Designing an antibody against a Streptomyces flavin reductase family protein

The target is a flavin reductase family protein from Streptomyces, possibly a single domain of it. Its site combines helices, strands and loops, with many arginines alongside acidic residues and nonpolar patches. The binder is an antibody Fv. Nothing here is measured experimentally: all structures and binding effects are computational predictions.

Target sequence: MNTLISETVSTPAEVFAEAMSSLVSGVAAVTARTASGDPCGLLVSSICSYSAAPPSVLVAVDRSARSYDALLRAPEFGVHLLGADQQELARVFASRSDDKFGGRRWEWDGAVPRLAGSLVYLRCATSRIVEHGDHAVLIGEVASCGTAPGEPLVYFRRALDWRLDVG

Starting design: VH: QVQLKESGPGLVAPSQSLSITCTVSGFSLTDYDVHWVRQPPGKGLEWLGVIYGEGSKDYNSALMSRVSISKDNSKSQVFLKMKSLQTDDTAMYYCAREIYDFGYHGYGMDYWGQGTSVTVSS VL: QAVVTQESALTTSPGETVTLTCRSSTGAVTIINGANWVQEKPDHLFTGLIGGTLFRIPGVPARFSGSLIGDKAALTITGAQTEDEAIYFCALLYNDEWVFGGGTKLTVL

Numbering runs sequentially along each chain rather than following an antibody scheme. Binder residues are marked VH or VL; unmarked residues belong to the target. Each variant is built on and compared with the reference, the best design so far.

1. VH Y52R replaces a CDR-H2 tyrosine that rests against Arg96 and Ser97. In complex with the target, this is predicted to be a strongly affinity-reducing change. No reliable pose emerges, so new contacts cannot be read. Losing the ring and placing a positive charge beside Arg96 may both contribute.

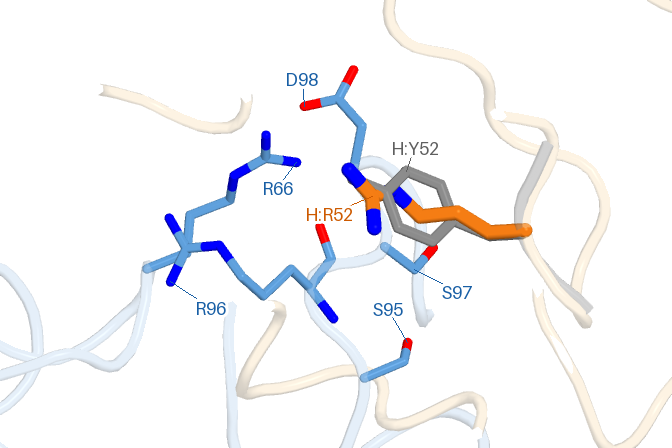
VH Y52R is laid onto the earlier design's pose near Arg66, Arg96 and Ser97, with the old side chain gray, the new one orange and target residues blue. Only one of the repeated predictions is pictured each time, with dashes for its possible hydrogen bonds; only those that persist from model to model count as bonds in the text.

2. VH Y52A + VH D58Y changes the same tyrosine and an aspartate that forms a salt bridge with Arg66. The variant probably binds far worse, according to the model. Its placement is again uncertain. Both a ring and a charge pair are removed, and their effects cannot be separated.

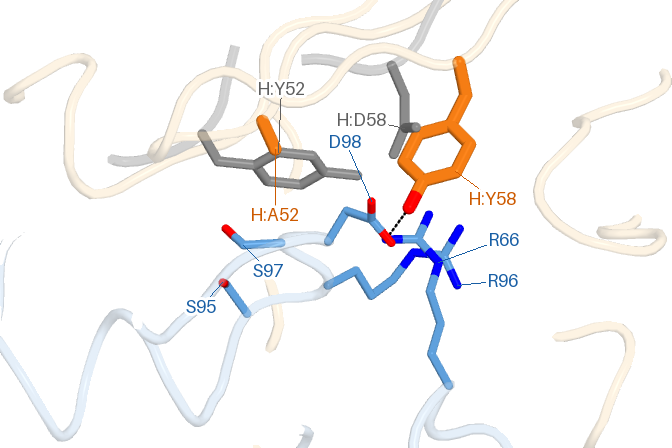
VH Y52A + VH D58Y is shown near Arg66, Arg96 and Ser97.

3. VH Y104W enlarges a CDR-H3 ring that lies on Ala17. The variant is predicted to bind about as strongly as the reference. Tryptophan touches the same alanine, and VH Tyr100 picks up Arg91. The larger ring finds no new partner, which may explain why it adds nothing.

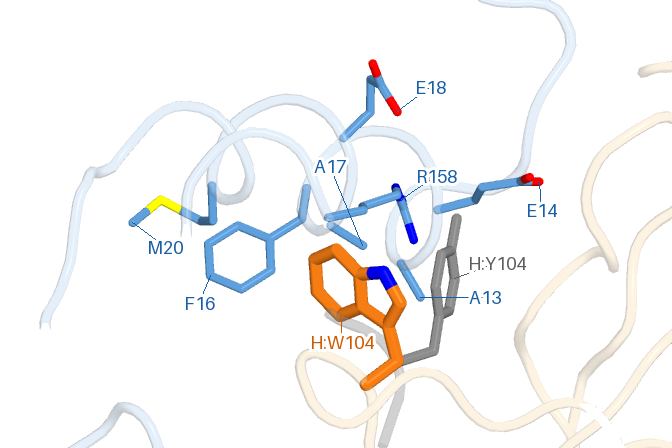
VH Y104W is shown with Ala13, Ala17 and Met20.

4. VH G53L adds a side chain where glycine makes no lasting target contact. This is computed to be an affinity-enhancing change. Leucine settles against Arg91 and Val92, while VH Tyr100 gains Ser95. It likely covers unused nonpolar surface, since the stem of an arginine can serve for packing much as a valine does. The variant becomes the reference.

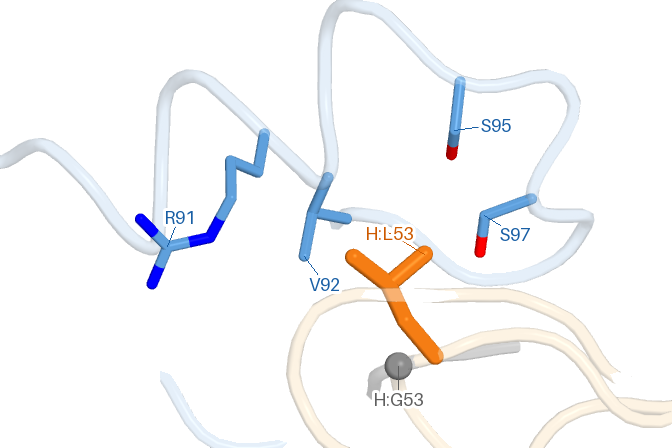
VH G53L is shown with Arg91 and Val92.

5. VH Y52L puts an aliphatic side chain in place of the ring against Arg96 and Ser97. The model suggests that the variant binds far worse. Leucine keeps both partners, but VH Glu54 loses Val92, VH Ser56 loses its hydrogen bond to the Asp98 backbone, and VH Tyr100 leaves Ser95. VH Asp58 also ends up near the like-charged Asp98. The flat ring may position the surrounding loop in a way that hydrophobicity alone cannot.

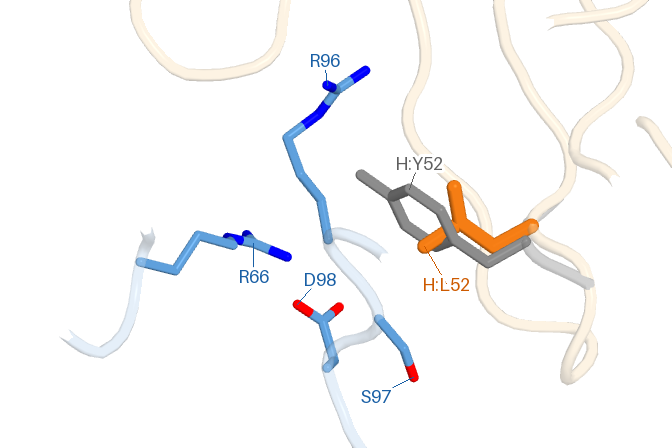
VH Y52L is shown with Arg96, Ser97 and Asp98.

6. VH E54N + VH D101E alters two acids. VH Glu54 touches Val92, Ser97 and Asp99, hydrogen-bonding to Ser97 and the Asp99 backbone; VH Asp101 pairs with Arg158. Predicted binding is about as strong as that of the reference. Asparagine keeps those hydrogen bonds and glutamate keeps the salt bridge, although VH Ser56 releases the Asp98 backbone. The mutations may each be tolerated, or may offset one another.

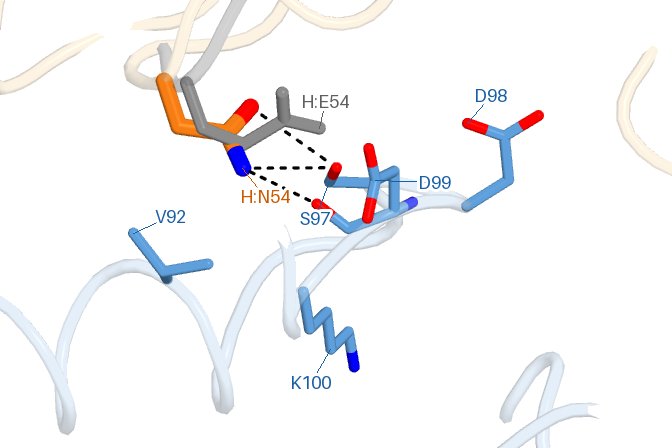
VH E54N is shown with Val92, Ser97 and Asp99.

7. VL F55N replaces a CDR-L2 phenylalanine lying over Ala13 and Glu14. The prediction is an affinity-reducing change. Asparagine makes no persistent contact, and VL Arg56 loses its backbone hydrogen bond to Glu14; VH Tyr100 gains Arg91. A small polar group probably cannot cover this helix as the ring does.

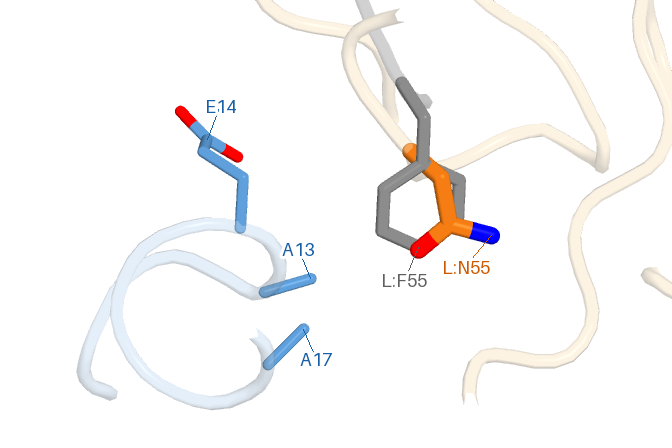
VL F55N is shown with Ala13, Glu14 and Ala17.

8. VH L53A shortens the leucine that meets Arg91 and Val92. The variant is expected to bind far worse. Alanine holds neither partner, and a new hydrogen bond from VH Tyr52 to Arg66 does not compensate. Like glycine, alanine seems too short to reach this patch.

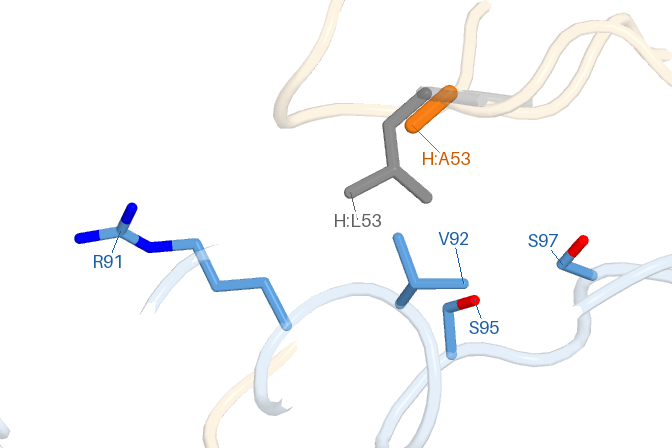
VH L53A is shown with Arg91 and Val92.

9. VH F102M changes the CDR-H3 ring nestled among Leu43, Val44, Ser45, Ala94 and Tyr155. In the model, the variant binds about as strongly as the reference. Methionine retains Leu43, Ser45 and Tyr155, and VH His105 gains a hydrogen bond to His135, while contacts with Ser95, Ala13 and Glu14 are lost elsewhere. This pocket apparently accepts a flexible hydrophobic side chain too.

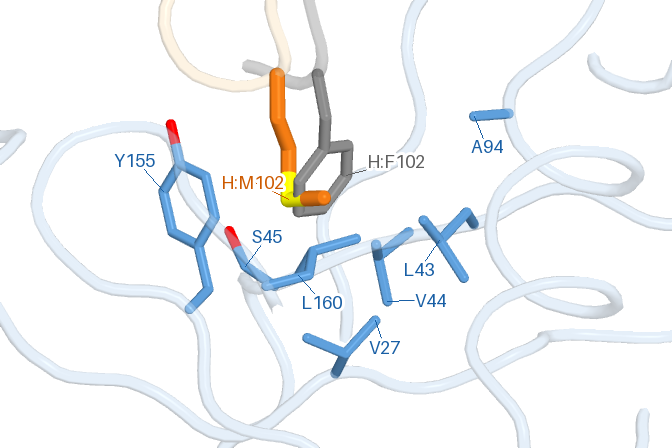
VH F102M is shown with Leu43, Val44, Ser45 and Tyr155.

10. VL I32Q + VL R56Y replaces an isoleucine touching Ser64 and an arginine that holds Glu14 by a salt bridge and a backbone hydrogen bond. Together they are predicted to reduce affinity. Glutamine touches Arg63 and Ser64, while tyrosine merely leans on Glu14. VH Tyr100 leaves Ser95, and VH Asp58 approaches Asp98. The lost charge pair is a plausible cause, though neither mutation is isolated.

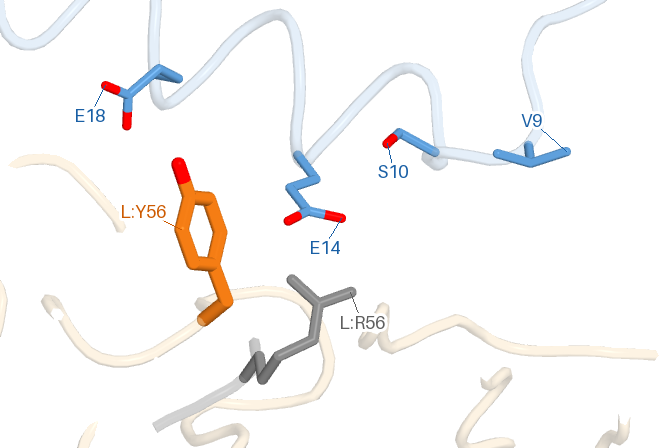
VL R56Y is shown with Ser10, Glu14 and Glu18.

11. VL L54M + VL D96Y changes a leucine against Ala13 and an aspartate bridging Arg66 and Arg96. The model has this variant probably binding worse. Methionine keeps Ala13 and tyrosine touches Arg66, but the salt bridges disappear, as does the backbone hydrogen bond from VL Arg56 to Glu14. The arginines may need an acidic partner, although the methionine could share responsibility.

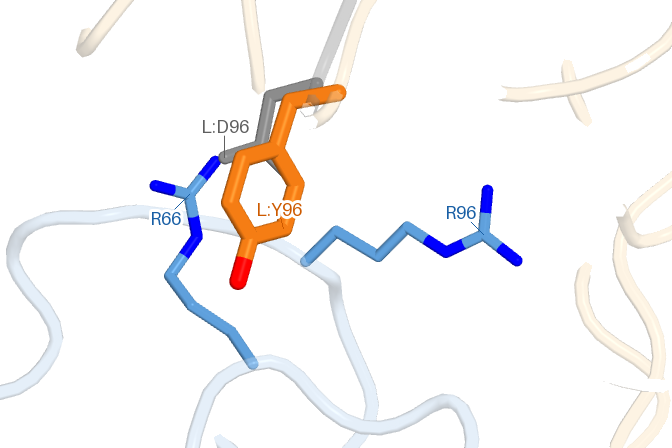
VL D96Y is shown with Arg66 and Arg96.

12. VH E54N + VL I32V changes the glutamate beside Val92, Ser97 and Asp99 and trims the isoleucine at Ser64. The variant is predicted to bind more strongly than the reference. Asparagine preserves the hydrogen bonds, and valine contacts Arg63. Yet VH Ser56 loses the Asp98 backbone, VH Tyr100 loses Ser95, and VH Asp58 nears Asp98, so contacts do not readily explain the gain. Removing a negative charge beside Asp99 may help, but VH E54N also appears in the neutral variant 6, and neither mutation can be credited alone. Both are carried forward.

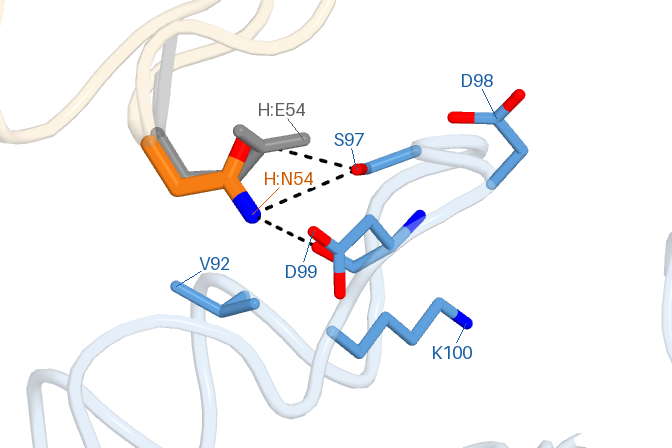
VH E54N is shown with Ser97, Asp98 and Asp99.

13. VH Y52K + VH S56G replaces the tyrosine at Arg96 and Ser97 and a serine hydrogen-bonded to Ser97. This is computed to be a strongly affinity-reducing change. The model finds no dependable arrangement of the complex. The serine's share is unknown, but the result fits the other variants lacking this ring.

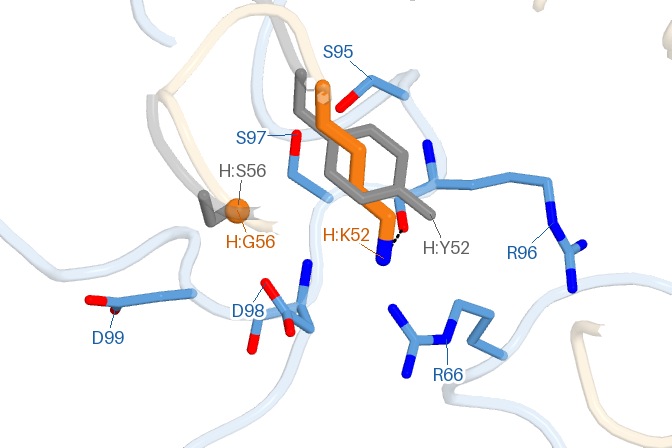
VH Y52K + VH S56G is shown near Arg96, Ser97 and Asp98.

14. VL G34L adds a side chain to a CDR-L1 glycine with no stable target contact. The variant probably binds better, by the model's estimate. Leucine reaches Ser64 and Arg96, and VL Arg56 gains a hydrogen bond to Ser10. The leucine likely fills a gap between two target loops. This variant becomes the reference.

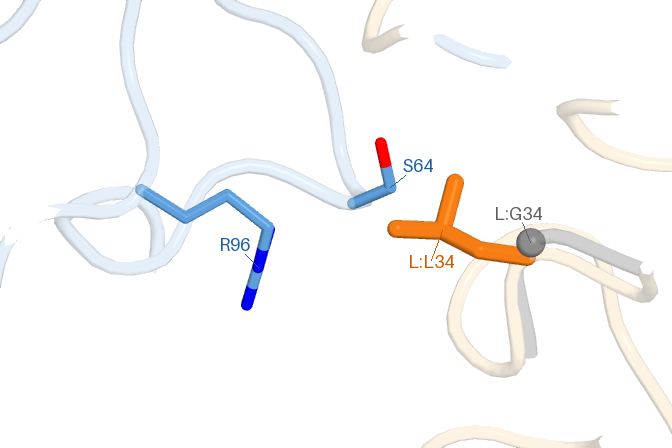
VL G34L is shown with Ser64 and Arg96.

15. VL L34F puts a ring in place of the leucine touching Ser64 and Arg96. The variant is predicted to bind less strongly than the reference. Phenylalanine keeps only Ser64, and the hydrogen bond from VL Arg56 to Ser10 goes. Shape seems to matter here: glycine leaves the space empty, while a rigid ring fits less well than leucine.

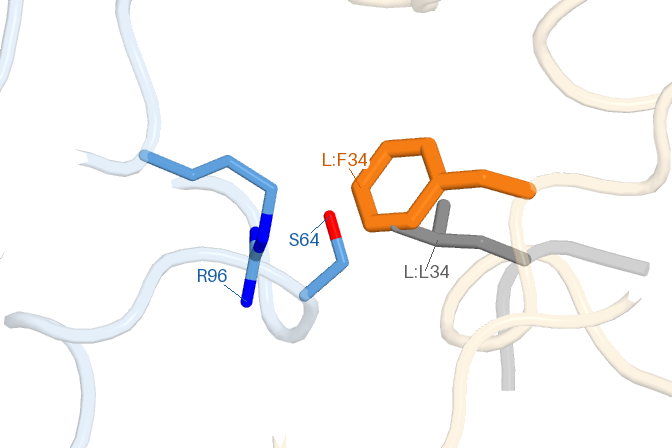
VL L34F is shown with Ser64 and Arg96.

16. VH D101E + VH G103R changes the aspartate paired with Arg158 and a glycine that grazes Tyr155. The combination is predicted to be affinity-neutral. Glutamate loses the salt bridge and only brushes Tyr155, while arginine lies against Tyr155 and hydrogen-bonds to Ser45. Gains and losses may cancel. Since glutamate keeps the bridge in variant 6, its length alone is unlikely to explain the loss.

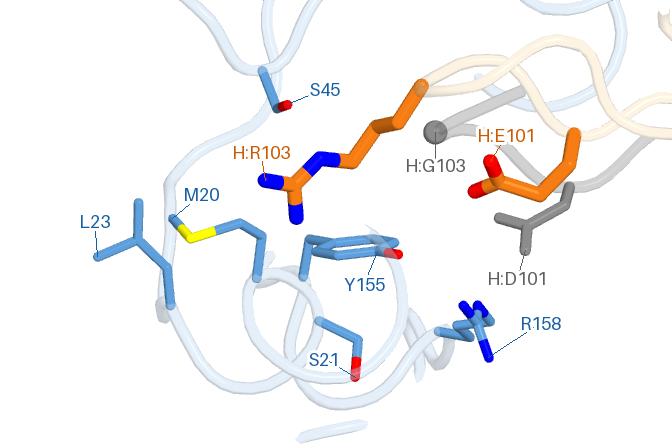
VH D101E + VH G103R is shown with Ser45, Tyr155 and Arg158.

The best design is variant 14, carrying VH G53L + VH E54N + VL I32V + VL G34L. It is predicted to bind far better than the starting design, with a confidently modelled interface.

Final design: VH: QVQLKESGPGLVAPSQSLSITCTVSGFSLTDYDVHWVRQPPGKGLEWLGVIYLNGSKDYNSALMSRVSISKDNSKSQVFLKMKSLQTDDTAMYYCAREIYDFGYHGYGMDYWGQGTSVTVSS VL: QAVVTQESALTTSPGETVTLTCRSSTGAVTIVNLANWVQEKPDHLFTGLIGGTLFRIPGVPARFSGSLIGDKAALTITGAQTEDEAIYFCALLYNDEWVFGGGTKLTVL

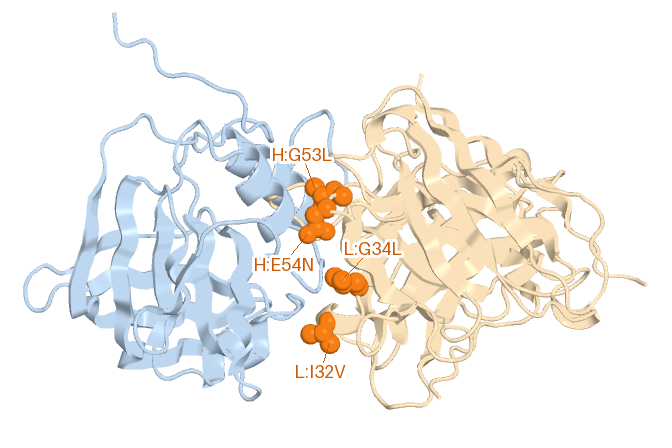
The final complex is shown with the target pale blue, the binder pale orange and the side chains that differ from the start as orange spheres.

For this target, the predictions favor a binder that closely surrounds the Arg91 to Asp99 stretch. That means tyrosine at VH 52, leucine at VH 53 and leucine at VL 34. Asparagine at VH 54 and valine at VL 32 are favored as a pair. Away from this stretch, VL 55 suits an aromatic ring against Ala13, VH 102 accepts phenylalanine or methionine, and VH 104 accepts tyrosine or tryptophan.

The favored designs also keep complementary charges: VH Asp31 with Arg91, VH Asp58 with Arg66, VH Asp101 with Arg158, VL Asp96 with Arg66 and Arg96, and VL Arg56 with Glu14. None of these is tested alone, so the support is indirect. The predictions argue against replacing VH Tyr52, shrinking VH Leu53, putting a small polar residue at VL 55 or phenylalanine at VL 34, and, more tentatively, trading salt bridges for tyrosines.